# Reshaping a minibinder against a Kordiimonas protein

The target was a TIGR02444 family protein from Kordiimonas sediminis, and the sequence used may represent a single domain of it. The site was a mostly helical surface, bordered by loops and both ends of the chain.

Target sequence: MKDAFLDAQDRFGMDINLALLFLYLDQHNKHLTGDTIKELYSLSHHWQSVHLAPLRQRRRSAQGTADYDDLKAQELRLEKQEQKALVAACKPCDGSGRLAAEYLKSLALPQTLQAKLLKLKSQD

The binder was an 86-residue helical miniprotein.

Starting sequence: SAEEEIEEAIEELERAMKKFKKDPEKYEAKFKEAIVKLSILMMFDSYDRDFDGNKELYRKAHRVLERAFAELKKAKKKKKKKKKKN

A model of the two together, with the target as the first chain:
């Protein structure tokens, strides 16, 4: 399962934070307005393109060097900062939705990868 | 640790819920932020543990989230009733 998330991130540009947030909301019958969804997509694109993707490239290039662990720690801190931005923009309401499915479709992931990711269940 | 972060997020959500109940307009944003923060931390911990995490802790977190969503729904109904009286 974790390998499928990393594959979607590395090959198709999926934001794991956004995907996990949408899976949680879908599984707990929470929905979002269209304006909120657009804002979350915009935040995700900004964090991924400006912050996380460049840092991940640096971290991968530093594998086996003294810098690797520090770059990995920086990546985690940026991921947590993105979480705060997504949280601030997220305004859930009751309702059934397909937030994760629509997001994965927008990234043109292969159907088998989409099906694998959508089978993720929360641990509650 | 990740479990400590989840426990702290539960407590933060409980505090935010108490304030939201007293003054919904002032604290709605912080309350919603606490809800999603806990949710993200739970999903992240589950991801890190290959989806085999602490079931008791997750169950506790989910019960607090259910209460939080119920409070949001209650406040929304009160807001609609106030609008209709005009």

All structures and outcomes described here were model predictions, with no experimental test behind them. Each variant was built on, and compared with, the best design so far, called the baseline. Swaps always refer to binder residues.

1. The first variant combined F51Y, in a loop, with H62Y, in helix 3. The starting design had no reliable placement on the target, so neither old residue had known partners. Computed binding stayed about level. With both tyrosines present the placement remained uncertain, and the starting design continued as the baseline.

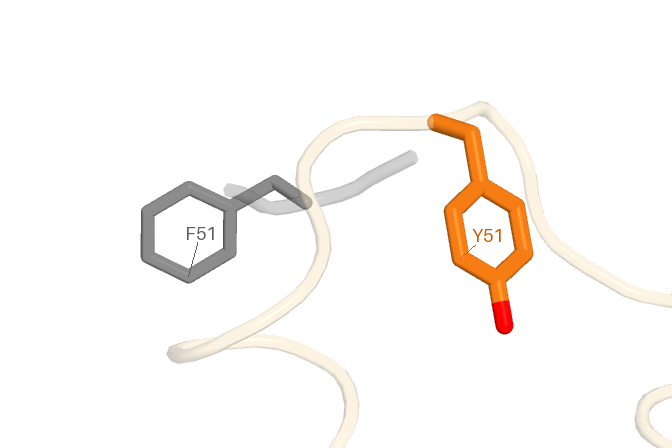
The F51Y swap, with the old binder overlaid on the new pose and no target residue near enough to draw; close-ups show old side chains in gray, new ones in orange and target residues in blue. Only one of the repeated predictions is pictured each time, with dashes for its possible hydrogen bonds; a bond that most other predictions lack is treated as absent in the text.

2. E33S shortened an acidic side chain in helix 2, while D50P put proline in a loop. Again, the old residues had no dependable contacts. This variant ranked lower and was set aside. Proline restricts the backbone, but with no trustworthy pose, contacts could not explain the decline.

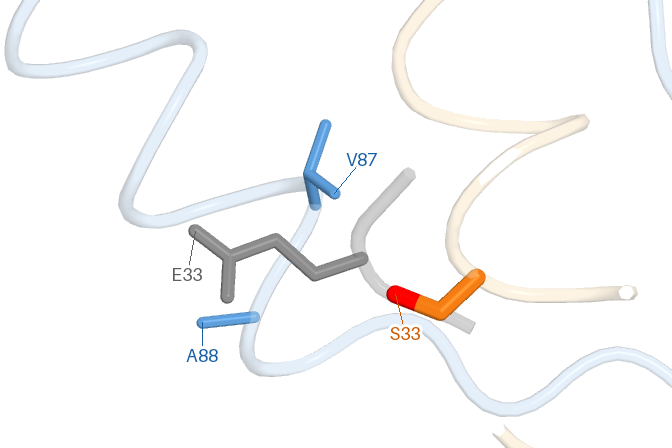
The E33S swap beside target Val87 and Ala88.

3. F44E in helix 2 and F69D in helix 3 replaced two aromatic residues, neither yet reliably placed, with acids. The predicted effect was negative, and both were discarded. The pose was still unresolved, so the loss of hydrophobic surface was only a possible cause.

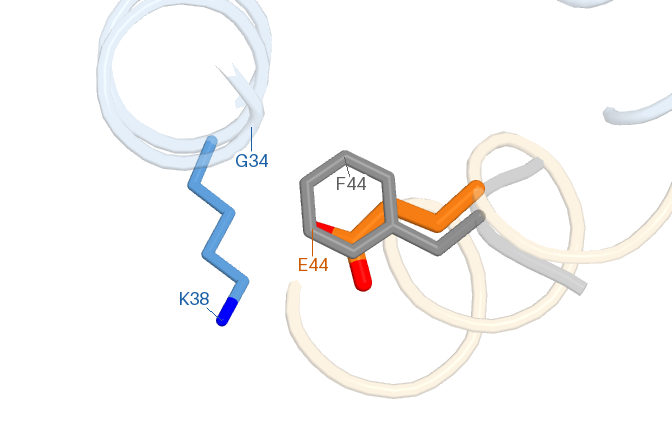
The F44E swap near target Gly34 and Lys38, with the old binder overlaid on the new pose.

4. Three lysines without established partners were changed together: K32E and K37L in helix 2, and K76R in helix 3. Predicted affinity rose sharply, and all three swaps entered the baseline. The binder now had a credible pose, with Leu37 resting against target Gln83, Lys84 and Val87, while Glu32 and Arg76 made no consistent target contact. Leucine plausibly suited the valine and the nonpolar stems of its neighbours, and it removed a positive charge near Lys84. Its share of the gain was not isolated, however.

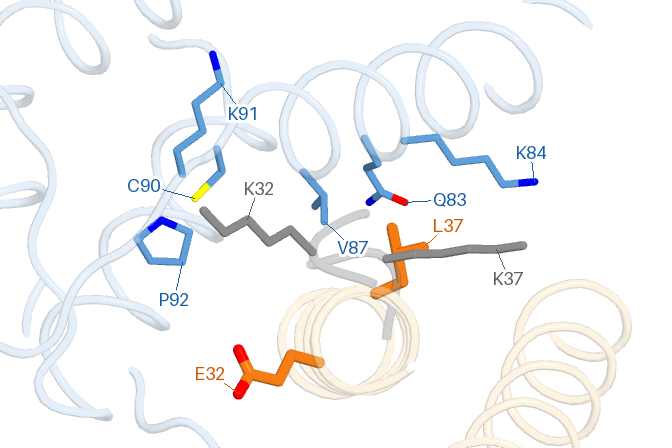
The K37L and K32E swaps, with target Gln83, Lys84, Val87, Cys90, Lys91 and Pro92.

5. Next came L37V, L41E and F69L. Leu37 had covered target Gln83, Lys84 and Val87; Leu41, also in helix 2, had grazed Lys80 and Gln83; and Phe69 had leaned on His28 and Asp124. Computed binding went down, leaving the baseline unchanged. Val37 and Glu41 made only faint contacts, and Leu69 had no lasting partner. Binder His62 and Leu65 also lost interactions with target Gln123. Shorter reach at positions 37 and 69 may have outweighed the packing gained elsewhere.

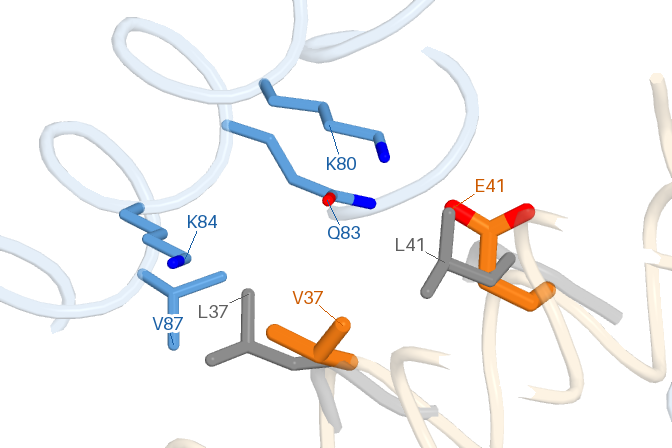
The L37V and L41E swaps, with target Lys80, Gln83, Lys84 and Val87.

6. This variant carried I40S and M43Y in helix 2, plus L65N in helix 3. Ile40 had sat against target Leu20 and Leu21, Met43 among Leu20, Leu23, Leu120 and Ser122, and Leu65 against Gln123. It ranked far lower and was dropped. The pose shifted: Ser40 hydrogen-bonded to Gln83, Tyr43 met Lys2, Phe5, Leu20 and Leu120, and Asn65 lost steady contact. Binder Val36 and Leu37 came away from target Val87. New polar interactions, including a salt bridge from binder Glu5 to target Arg77, apparently could not replace the original hydrophobic fit.

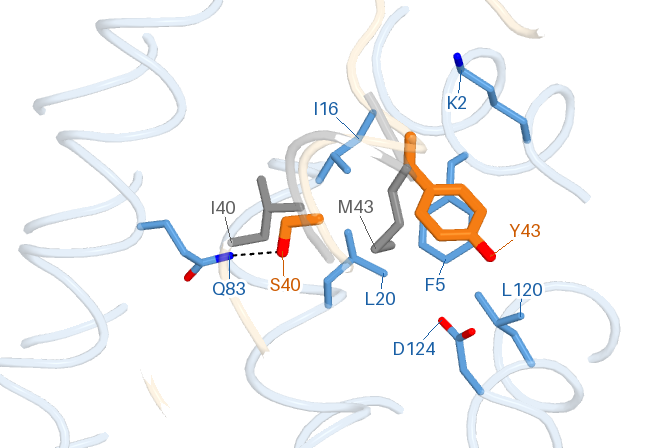
The M43Y and I40S swaps, with the old binder overlaid on the new pose and target residues including Phe5, Leu20, Gln83 and Leu120.

7. E5A, E33D and D48E altered three acidic residues. Glu5 in helix 1 had lain against target Lys80, while in helix 2 Glu33 had touched Val87 and Asp48 had packed and paired with Lys2. Predicted affinity hardly moved, so the baseline stood. Ala5 only brushed Lys80, but Asp33 still reached Val87 and Glu48 kept the salt bridge. The two exchanges between acids probably preserved most of what those positions supplied.

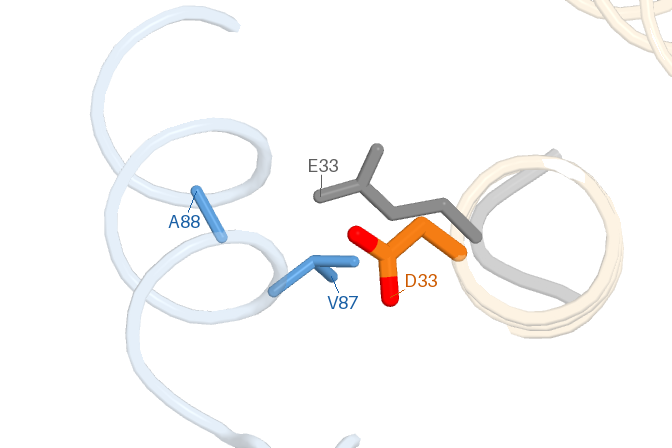
The E33D swap beside target Val87 and Ala88.

8. I40A, M43I and F69L were tried together. Ile40 and Met43 had shared the target's leucine cluster around Leu20, and Phe69 had contacted His28 and Asp124. The predicted effect was strongly negative, and none was kept. Ala40 skimmed Asn17, Leu20 and Gln83, Ile43 lay against Phe5, Ile16 and Leu20, and Leu69 scarcely reached Asp124. The binder shifted again, pulling its Val36 and Leu37 off target Val87. All three new residues were nonpolar, which suggested that size and shape mattered as well as hydrophobicity.

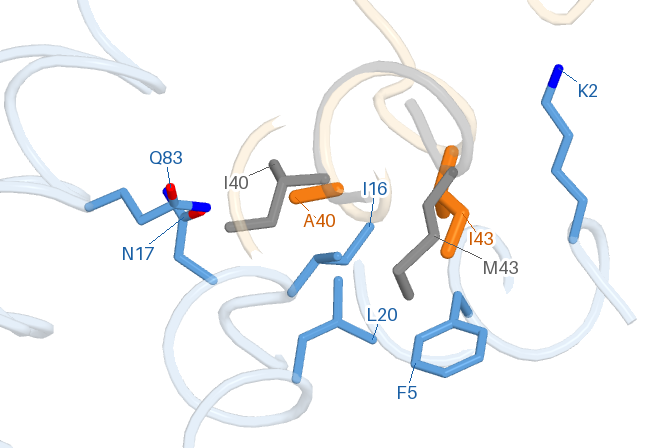
The M43I and I40A swaps, with the old binder overlaid on the new pose and target residues including Phe5, Ile16, Leu20 and Gln83.

9. L41I, M43F and Y47K all fell in helix 2. Leu41 had been at the fringe of target Lys80 and Gln83, Met43 in the leucine cluster, and Tyr47 against Met1 and Leu120. Computed binding went down steeply, so the swaps were abandoned. Ile41 remained peripheral, Phe43 touched Leu20 and Leu120 through Ser122 but missed Leu23, and Lys47 just brushed Lys2. Binder His62 and Leu65 lost their hold on target Gln123. A rigid ring at position 43 and a charge replacing the ring at 47 were both plausible culprits.

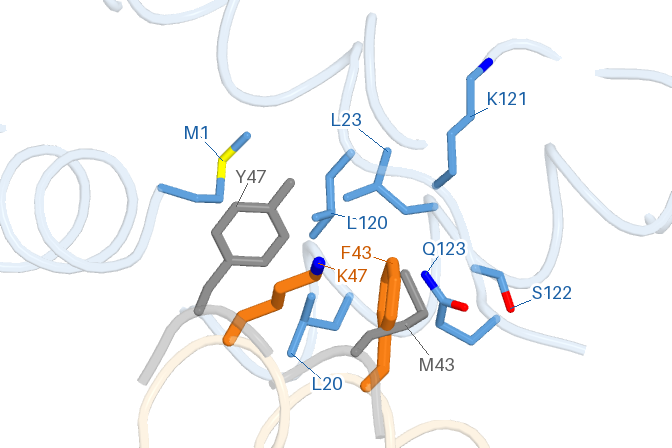
The M43F and Y47K swaps, with target residues including Met1, Leu20, Leu23 and Leu120.

10. The swaps here were S39K, Y47F and H62R. Ser39 in helix 2 had nestled against target Tyr24, Tyr47 had covered Met1 and Leu120, and His62 had both packed against and hydrogen-bonded to Gln123. The variant ranked lower and was not retained. Lys39 extended to Ser122 and Gln123, bonding to the Ser122 backbone, and Phe47 met Lys2, Phe5, Ile16 and Leu20. Yet Arg62 only grazed Asp124, and the binder lost the contacts of Met43 with Leu23 and Leu65 with Gln123. The added contacts seemed not to compensate for those they displaced.

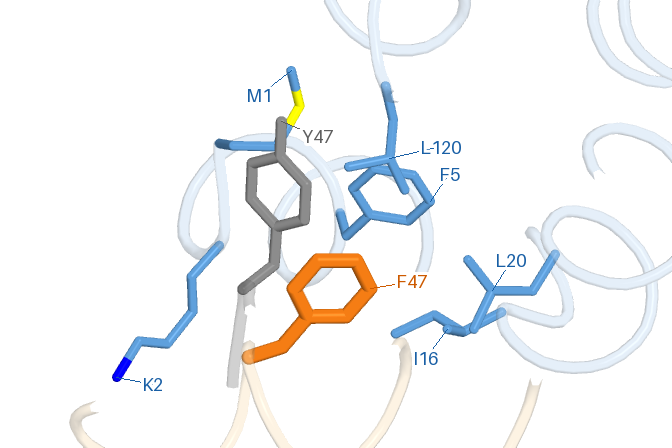
The Y47F swap, with target Met1, Lys2, Phe5, Ile16, Leu20 and Leu120.

11. M43L was paired with Y47A. Met43 had spanned target Leu20, Leu23, Leu120 and Ser122, and Tyr47 had met Met1 and Leu120. Predicted affinity fell a long way, and the baseline was kept. Leu43 reached only Leu20 and Leu120, Ala47 touched Phe5, and binder His62 lost a backbone hydrogen bond with target Gln123. Like tyrosine, isoleucine and phenylalanine, leucine at position 43 missed Leu23. Methionine's long, flexible chain may have fitted best, although every replacement came with other swaps.

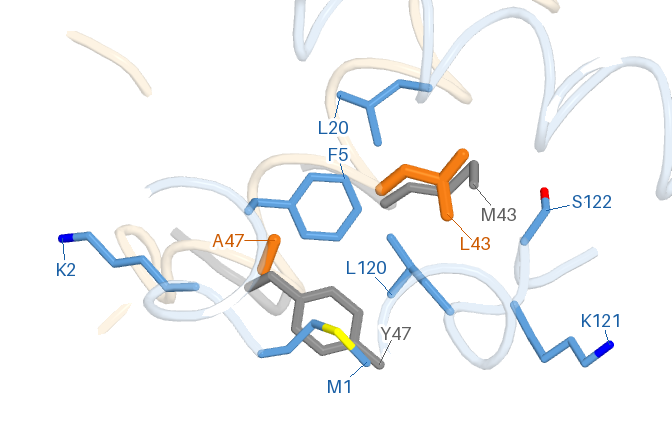
The M43L and Y47A swaps, with target residues including Met1, Phe5, Leu20 and Leu120.

12. S39G removed the side chain lying against target Tyr24, and E66Q neutralized a helix 3 residue that had lightly touched Gln123. The predicted effect was negative, so neither went forward. Gly39 barely met Tyr24, and Gln66 brushed Asp124. The binder's Leu37 lost Val87, and its His62 and Leu65 lost interactions with Gln123, although Tyr58 gained one. Glycine offers little packing and tends to destabilize helices, which may have loosened the interface.

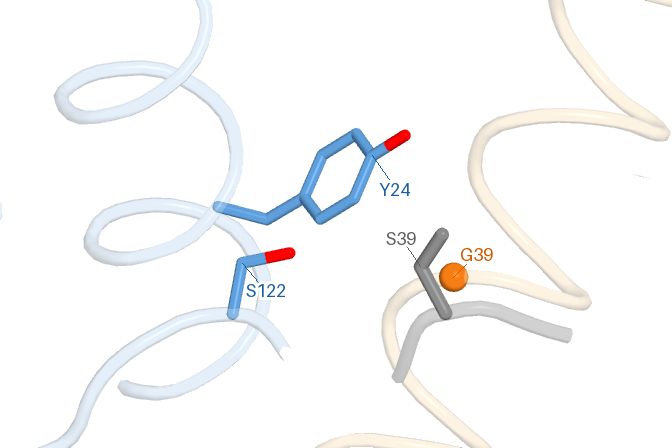
The S39G swap, with target Tyr24 and Ser122.

13. F44R replaced a ring that had rested on target Ile16 and Leu20, and L72F enlarged a helix 3 residue with no regular target partner. Computed binding went up, and this became the baseline. Arg44 kept contact with Leu20, while Phe72 grazed Lys30. Two salt bridges appeared elsewhere, from binder Glu32 to target Lys30 and from binder Arg76 to target Asp94. These may have supplied the gain, with arginine's nonpolar stem preserving some packing, but the two swaps were not separated.

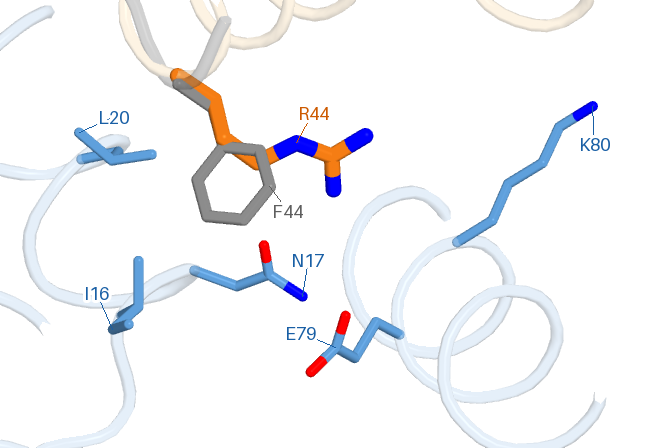
The F44R swap, with target Ile16, Asn17, Leu20, Glu79 and Lys80.

14. E33V and L65A changed residues that had packed against target Val87 and Gln123, respectively. This variant ranked much lower and was discarded. Val33 still touched Val87, but Ala65 made no steady contact, and binder His62 lost its backbone hydrogen bond with Gln123. Together with the asparagine in variant 6, this hinted that Leu65 supported the contact with the target's tail. A cost from valine, which is less comfortable in helices, could not be excluded.

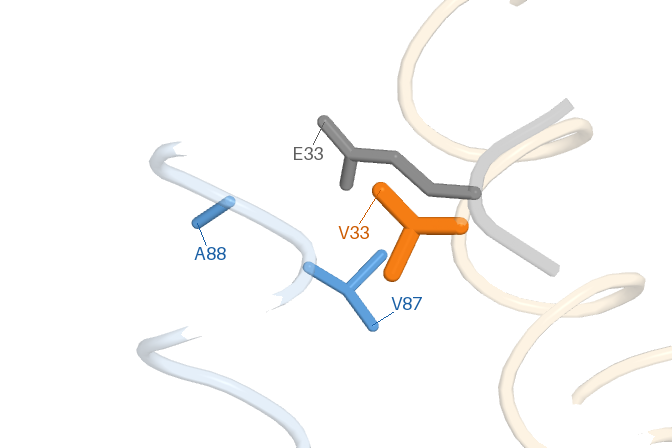
The E33V swap beside target Val87 and Ala88.

15. L37M was combined with D48S. Leu37 had lain on target Gln83, Lys84 and Val87, and Asp48 had formed a salt bridge with Lys2. The predicted effect was roughly neutral, and the baseline stayed. Met37 kept all three partners, unlike the shorter valine tried earlier, while Ser48 only skimmed Lys2. Position 37 seemed to accept either long nonpolar chain, and the Lys2 salt bridge appeared dispensable in this combination.

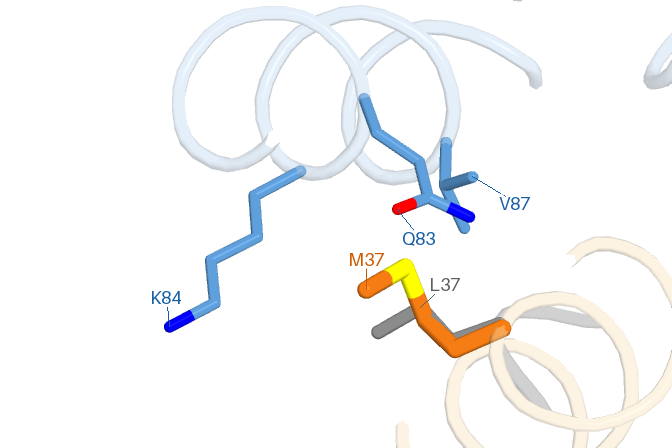
The L37M swap, with target Gln83, Lys84 and Val87.

16. E5Y changed the helix 1 residue lying against target Lys80, and V36I lengthened a helix 2 residue touching Tyr24 and Val87. Predicted affinity rose, and both swaps joined the baseline. Tyr5 kept Lys80 and added Leu76, while Ile36 retained the same partners as valine. The ring probably covered more nonpolar surface, and isoleucine may have filled its space more snugly. Either or both could have contributed.

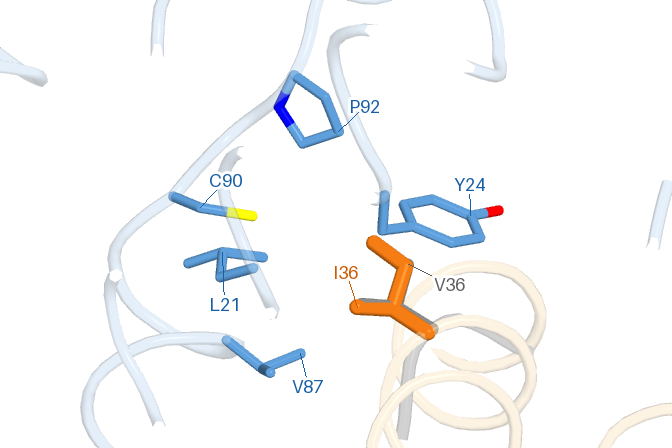
The V36I swap, with target Leu21, Tyr24, Val87, Cys90 and Pro92.

17. I40L was tried with K55N. Ile40 by then touched target Leu20, Leu21 and Gln83, whereas Lys55 in helix 3 had no stable target contact. The variant ranked about level with the baseline, which was retained. Leu40 kept the same partners and Asn55 remained unengaged, though binder Leu41 lost its packing on Gln83 and Tyr47 lost Leu120. Compared with serine and alanine, leucine appeared to preserve the nonpolar bulk this position needed.

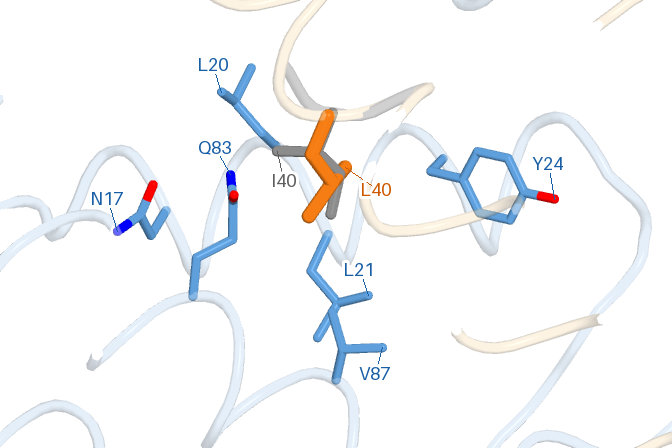
The I40L swap, with target Asn17, Leu20, Leu21, Tyr24, Gln83 and Val87.

The best design overall was variant 16, carrying E5Y, K32E, V36I, K37L, F44R, L72F and K76R. It ranked far higher than the start, and its interface was modelled with confidence.

Final sequence: SAEEYIEEAIEELERAMKKFKKDPEKYEAKFEEAIILLSILMMRDSYDRDFDGNKELYRKAHRVLERAFAEFKKARKKKKKKKKKN

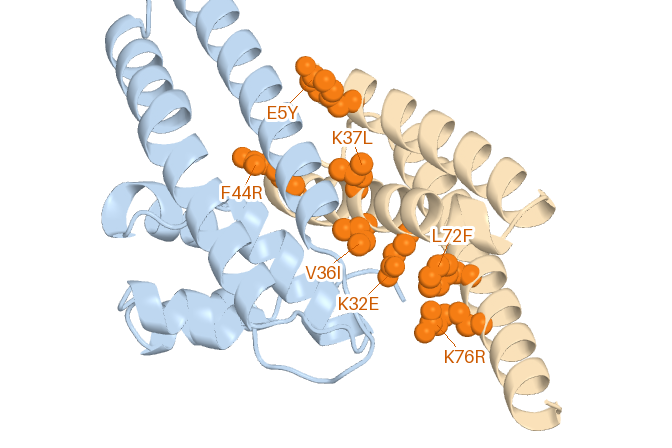
The whole final complex, with the target in pale blue, the binder in pale orange and side chains that differ from the start as orange spheres.

The predictions favored a nonpolar face on binder helix 2. That meant isoleucine or leucine at position 40 against target Leu20 and Leu21, methionine at 43 reaching Leu23 and Leu120, and tyrosine at 47 beside Met1, Phe5 and Leu120. Further along the target surface, they favored isoleucine at 36 between Tyr24 and Val87, serine at 39 against Tyr24, and leucine or methionine at 37 over Gln83, Lys84 and Val87. On either flank, binder Tyr5 covered target Leu76 and Lys80, while binder His62, Leu65 and Phe69 held the tail at Gln123.

Complementary charges ringed this core in the final model: binder Glu8, Glu32, Asp48 and Arg76 paired with target Lys84, Lys30, Lys2 and Asp94, respectively. Binder Arg44 also paired with target Glu79 and hydrogen-bonded to Asn17. Because swaps always came in groups, the preferences at single positions remained inferences. On that evidence, the predictions argued against shrinking positions 37, 40, 47, 65 or 69, replacing Met43, putting glycine at 39, or giving up the hydrogen bonds between binder His62 and target Gln123.